The target was a protein from an unclassified Chloroflexota bacterium, annotated as containing the dimerisation domain of glutamyl-tRNA reductase, an enzyme of tetrapyrrole biosynthesis.

Target sequence: MLSEAIEEIHRGYQMAEDRRQAELRRRAGVRQLDSFLLQVENLIEGRHAAIPESLMDEIMRFVRPVSRKLHRVLSRNVTRDPVRVLDVLFDAQELLRARQPRLAA

Starting binder, 90 residues: LRRELRRLRREFRRAARALIRKAERRYRRLERERDDDDEEARRRREDALFEARRAALDYHRARAALRGDDEEAVELLREYIEELKRELRR

Backbone model:
């Protein structure tokens, strides 16, 4: 009885801490994503034909843990078209804004 | 209010995608009629490509800015949808 109550309290604390850490990672991911969005937007406004390979690699490394599907879309973008990357980044943003990322599961 | 926002967001997406497709059709038409010896034609193709890419960028910026879920967001969405429809009619 008492030991079960103590375990319940400990489990509640761990769940709350897990939620806090997941939220912090989500917010950091959103900030990184905003930085990528700004860089891609600047390339479009500057009439650049393609995203530089180094930036594309950074974006792909960021997107891979967010969604394997979106990462595959990026890897098929051989021309590195800024608009296709922009579409992927906004889709990734929607995933990151969704409540309860699977980090707590 | 949430049903109205979902309806308006669908309408907004539909109108914005129509405008993007219109710009893309113009670019593809100019690309088919390519004449590399005509500098004005080249400039027109490049401008059409930029305009199509700009339309896509504008849609995403507006989508991000219009994420609110209050009555102000509803009014802003309605105004943007009307603006998009006016552009489609041009």

The site was mostly helical, with the target's hydrophobic I44, V83, L86 and F90 lying among the acidic E41, E45, D81 and D87 and the basic R47 and R97. The binder faced it with its second helix. All structures and effects described here were computed predictions that no experiment has verified. Each mutant was made from, and compared with, the best design so far, the incumbent.

Upon R53K/R54Y, the complex was predicted to form less readily. Binder R53 had hydrogen-bonded to the backbone of target H48 and A49, paired with D81 and rested against V83, whereas binder R54 only grazed target E45. The mutant could not be placed reliably on the target. Disturbing the network at position 53 was a plausible cause, but the two substitutions were not separated.

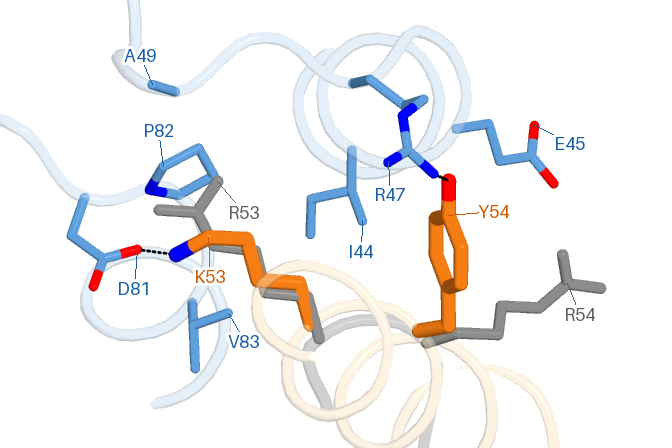
R53K/R54Y near target E45, A49, D81 and V83, with old side chains gray, new ones orange and target residues blue. These views use one predicted model apiece and draw its polar contacts as dashes; the description keeps to bonds found in a majority of the models.

Carrying E46Y/L57D, the binder was expected to bind less readily. Its E46 had merely brushed target R47, but its L57 had nestled among target E41, I44, E45 and L86. No dependable arrangement emerged, perhaps because aspartate brought a negative charge between two glutamates while removing hydrophobic contact.

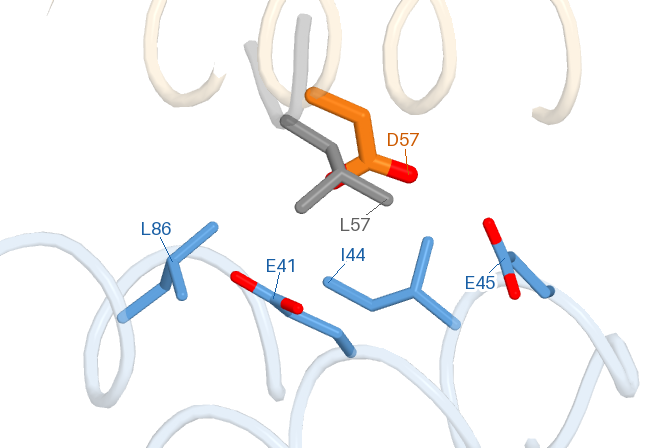
L57D laid onto the earlier pose, beside target E41, I44, E45 and L86.

When R67E was put into the binder, predicted affinity fell. R67, in the loop after the second helix, had hydrogen-bonded to target Q93 and lain against R97 despite their like charges. Reversing the charge might have relieved that repulsion, yet the binding mode became uncertain, suggesting that arginine's reach and contacts mattered more.

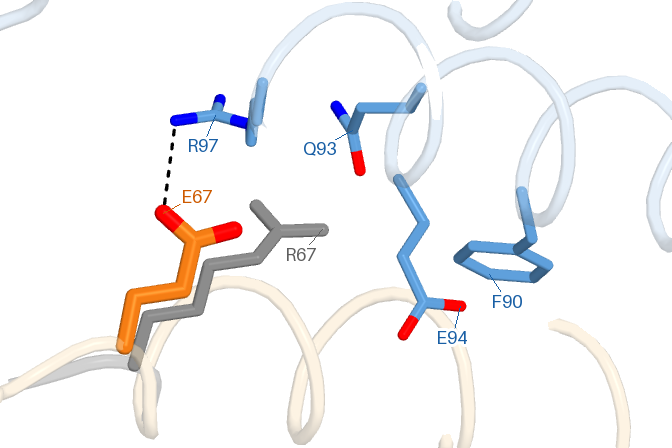
R67E with target F90, Q93, E94 and R97.

For E79S, modelled affinity was essentially unaltered. Neither side chain at this third-helix position kept contact with the target. Binder R53 picked up packing against target A49, but the starting design remained the incumbent.

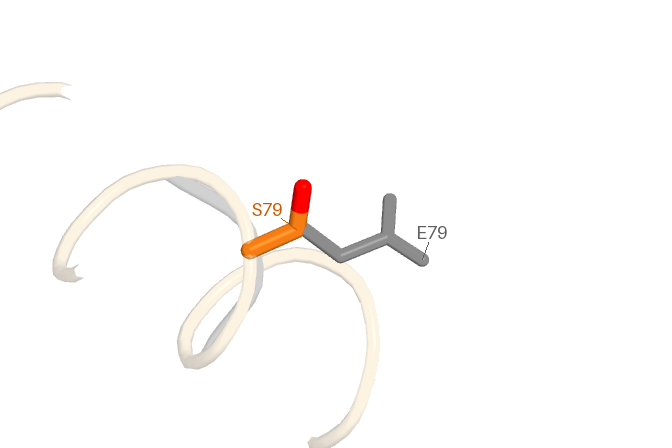
E79S, with the old binder laid onto the new pose and no target residue nearby.

Had L57Y/V74I been adopted, the target would have been held more weakly, by prediction. Binder V74, in the third helix, had made no lasting target contact, so suspicion fell on position 57. Tyrosine may have been too bulky for the space beside target I44 and L86, though there was no trustworthy complex to confirm it.

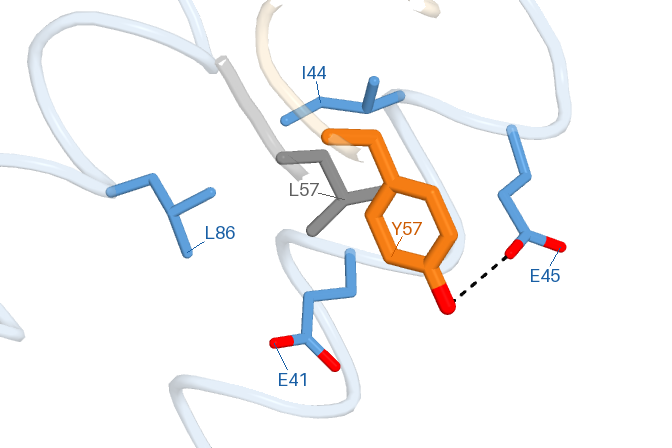
L57Y among target E41, I44, E45 and L86.

Upon F12M, the modelled complex formed about as readily. Neither phenylalanine nor methionine engaged the target from this position in the binder's first helix, and the substitution was not kept.

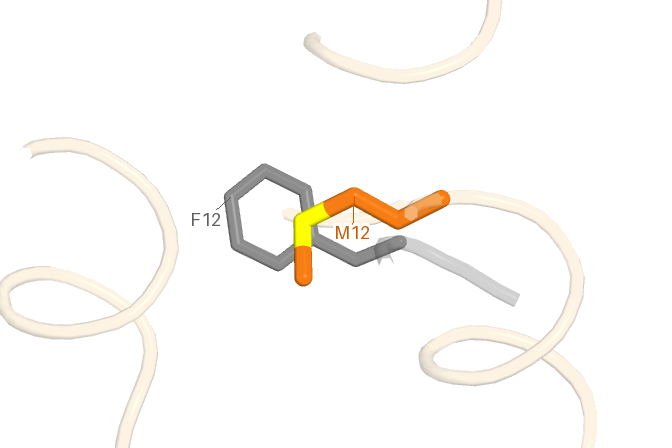
F12M, with no target residue close enough to draw.

With R53Y/H60R, the binder was predicted to bind less readily. Binder H60 had lain against target L86 and F90 and hydrogen-bonded to D87. Arginine there lacked histidine's compact ring, and tyrosine at 53 could not reproduce the salt bridge to target D81. Either change could have explained why the mutant found no settled position.

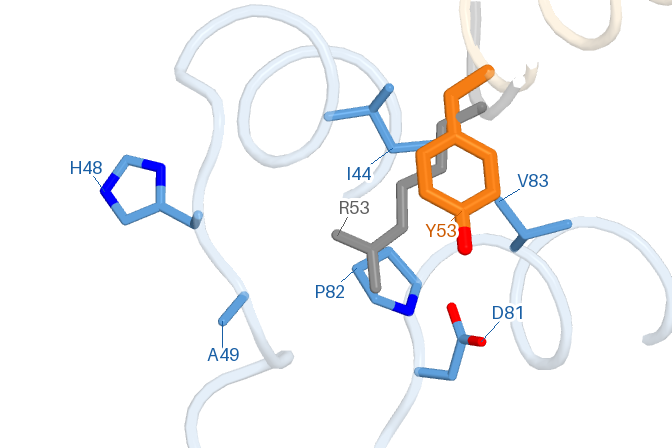
R53Y laid onto the earlier pose, near target H48, A49, D81 and V83.

When R53N went into the binder, computed affinity rose. Asparagine gave up arginine's backbone hydrogen bonds and salt bridge, and sat against target I44 and P82 instead. Binder R17 and E24, in the first helix, gained salt bridges to target D87 and R84 respectively, and binder L49 met target A49, while binder F50 and L57 lost their packing with target E45. A short side chain may have allowed a seating that lysine and tyrosine did not, although those had come with second substitutions. This mutant became the incumbent.

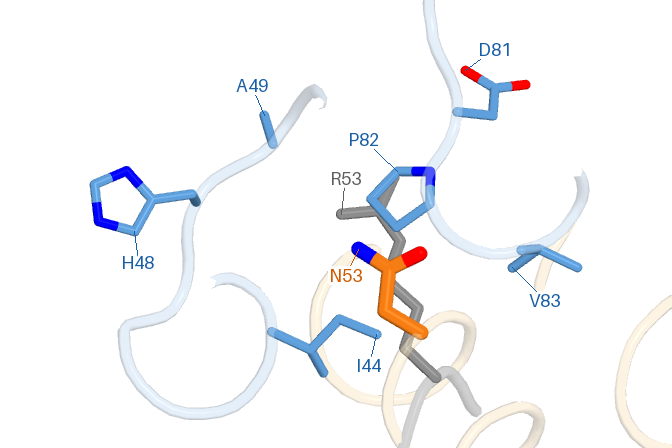
R53N with target I44, A49, D81, P82 and V83.

For R54M, predicted affinity stayed in the same class. In the incumbent, binder R54 formed a salt bridge with target E45, which methionine replaced with packing. Among other shifts, binder F50 regained target E45 and binder R17 lost target D87. The exchanges apparently cancelled, and the incumbent stood.

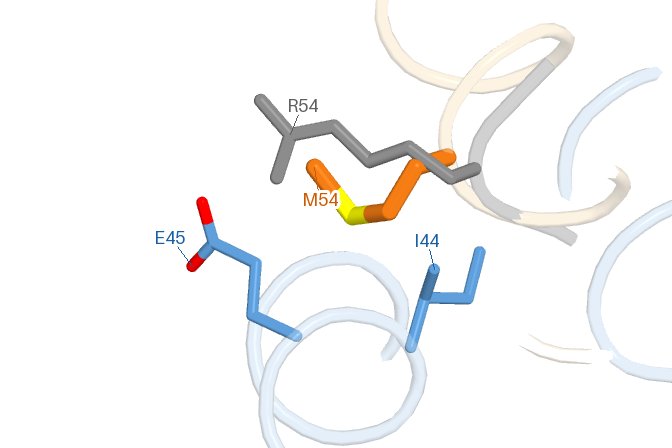
R54M beside target I44 and E45.

Had Y27F/R54M been adopted, the target would have been held about equally tightly in the model. Position 27, in the binder's first helix, had no steady contact with either ring in place. Methionine again traded the salt bridge for packing on target E45, and both first-helix salt bridges disappeared without evident cost. The pair was set aside.

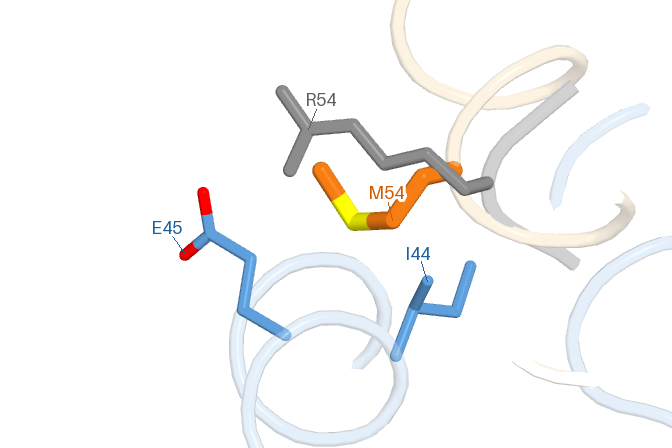
R54M in the double mutant, with target I44 and E45.

Upon F50W/R67A, the complex was expected to form far less readily. Binder F50 had leaned on target R47, while binder R67 had only sat near the like-charged target R97. The mutant had no credible placement. The larger tryptophan may have fitted poorly, but since replacing R67 had hurt before, either substitution could have contributed.

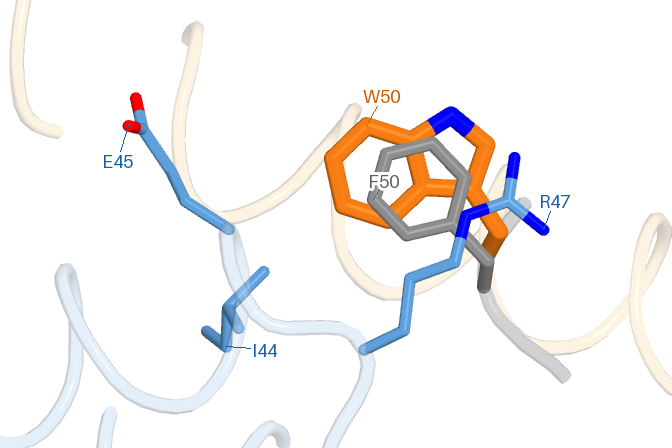
F50W near target I44, E45 and R47.

Bearing H60V, the binder was predicted to bind far less readily. No reliable complex was found, and here a single substitution was responsible. Valine could not hydrogen-bond to target D87 and was probably too short to cover L86 and F90 as the histidine ring had.

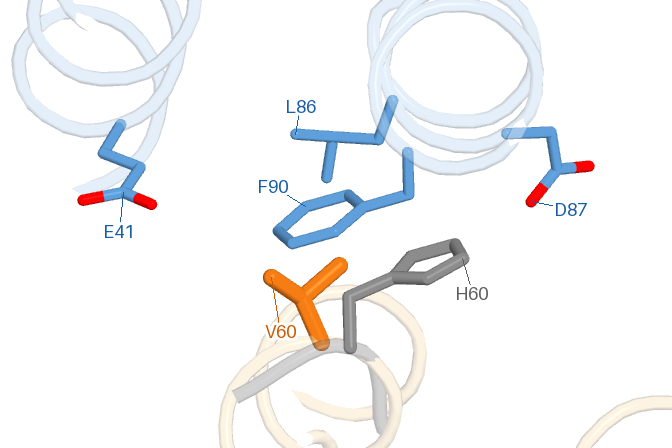
H60V laid onto the earlier pose, with target L86, D87 and F90.

When E24L was introduced, modelled affinity held. Leucine lost the salt bridge to target R84 and found no partner of its own. Elsewhere, binder F50 reached target I44 and binder R61 lost its pairing with target E45. The first-helix bridge thus seemed dispensable, but the incumbent was retained.

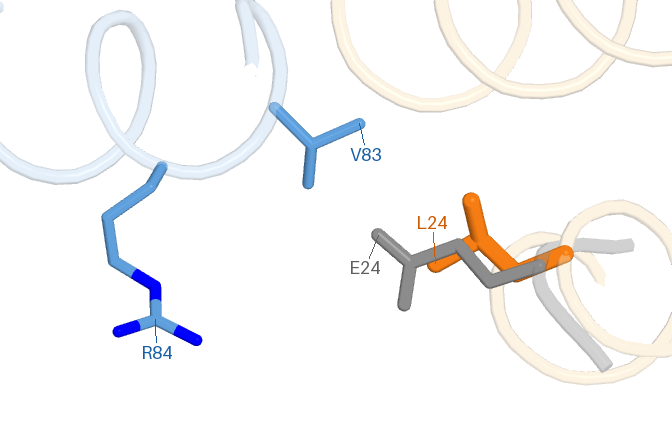
E24L with target V83 and R84.

For L57V, predicted affinity was severely compromised. The incumbent's leucine had touched target E41 and L86, and with valine the binding mode was no longer well defined. Hydrophobicity alone was apparently insufficient: valine, shorter and branched near the backbone, offered less reach and a weaker preference for helices.

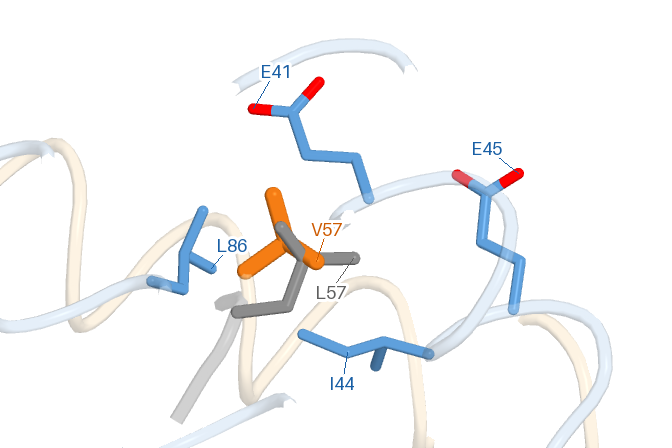
L57V among target E41, I44, E45 and L86.

With E51R/A52R in place, the target was expected to be held more tightly. Binder A52 had scarcely reached target V83, whereas arginine lay along it and formed a salt bridge with D81, the acid once paired with binder R53. Position 51 made no steady contact before or after. Binder F50 regained target E45, while the first-helix bridges and the contact of binder N53 with target P82 were lost. The contacts pointed to A52R, though it was never tested alone, and both substitutions entered the incumbent.

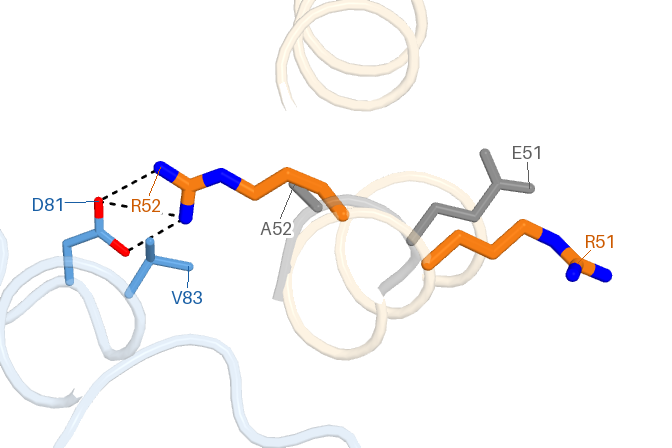
E51R/A52R with target D81 and V83.

Upon R54M/L76E, the complex was predicted to form more readily. In this incumbent, binder R54 only skimmed target I44 and E45, and methionine packed against both. Position 76, in the binder's third helix, stayed out of steady contact. R54M had been neutral earlier, when it cost a salt bridge, so it may have helped once there was none to lose. An indirect effect of L76E could not be excluded, and both were carried forward.

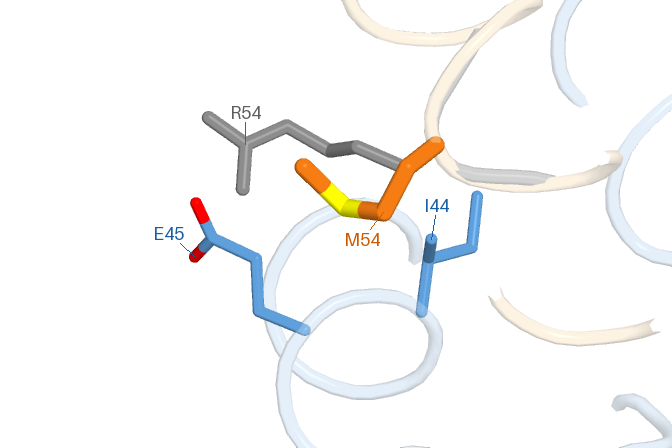
R54M alongside target I44 and E45.

The best design overall was therefore E51R/A52R/R53N/R54M/L76E, which had a confidently modelled interface and was predicted to be far better than the start.

Final sequence: LRRELRRLRREFRRAARALIRKAERRYRRLERERDDDDEEARRRREDALFRRNMAALDYHRARAALRGDDEEAVEELREYIEELKRELRR

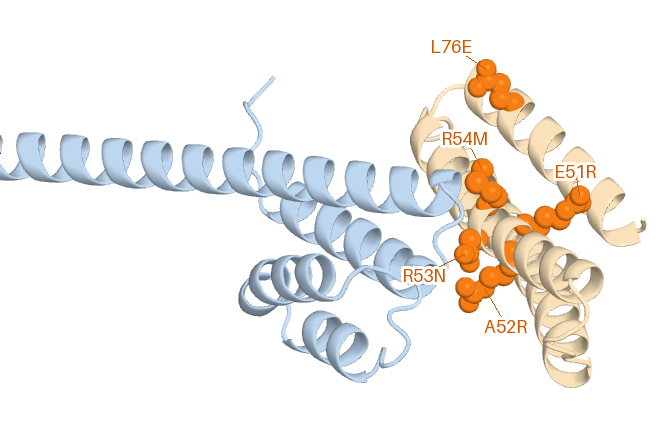
The whole final complex, with the target pale blue, the binder pale orange and side chains that differ from the start as orange spheres.

The predictions favored a binder whose second helix carried the interface. At its centre, they preferred leucine at 57 against target E41, I44, E45 and L86, and histidine at 60 to cover target L86 and F90 while bonding to D87. Nearby, they favored a small asparagine at 53 against target I44 and V83. Arginine at 52, reaching target D81, and methionine at 54, lying over target I44 and E45, each arrived in a favorable pair.

Around this centre, the best design kept binder D47 and F50 on target R47, binder A56 on target V83, and binder R61 paired with target E41 and E45, while binder R67 bridged to target E94. The predictions argued against valine at 57 or 60 and glutamate at 67 and, less directly, against aspartate or tyrosine at 57 and tryptophan at 50. Single substitutions in the first and third helices made little predicted difference.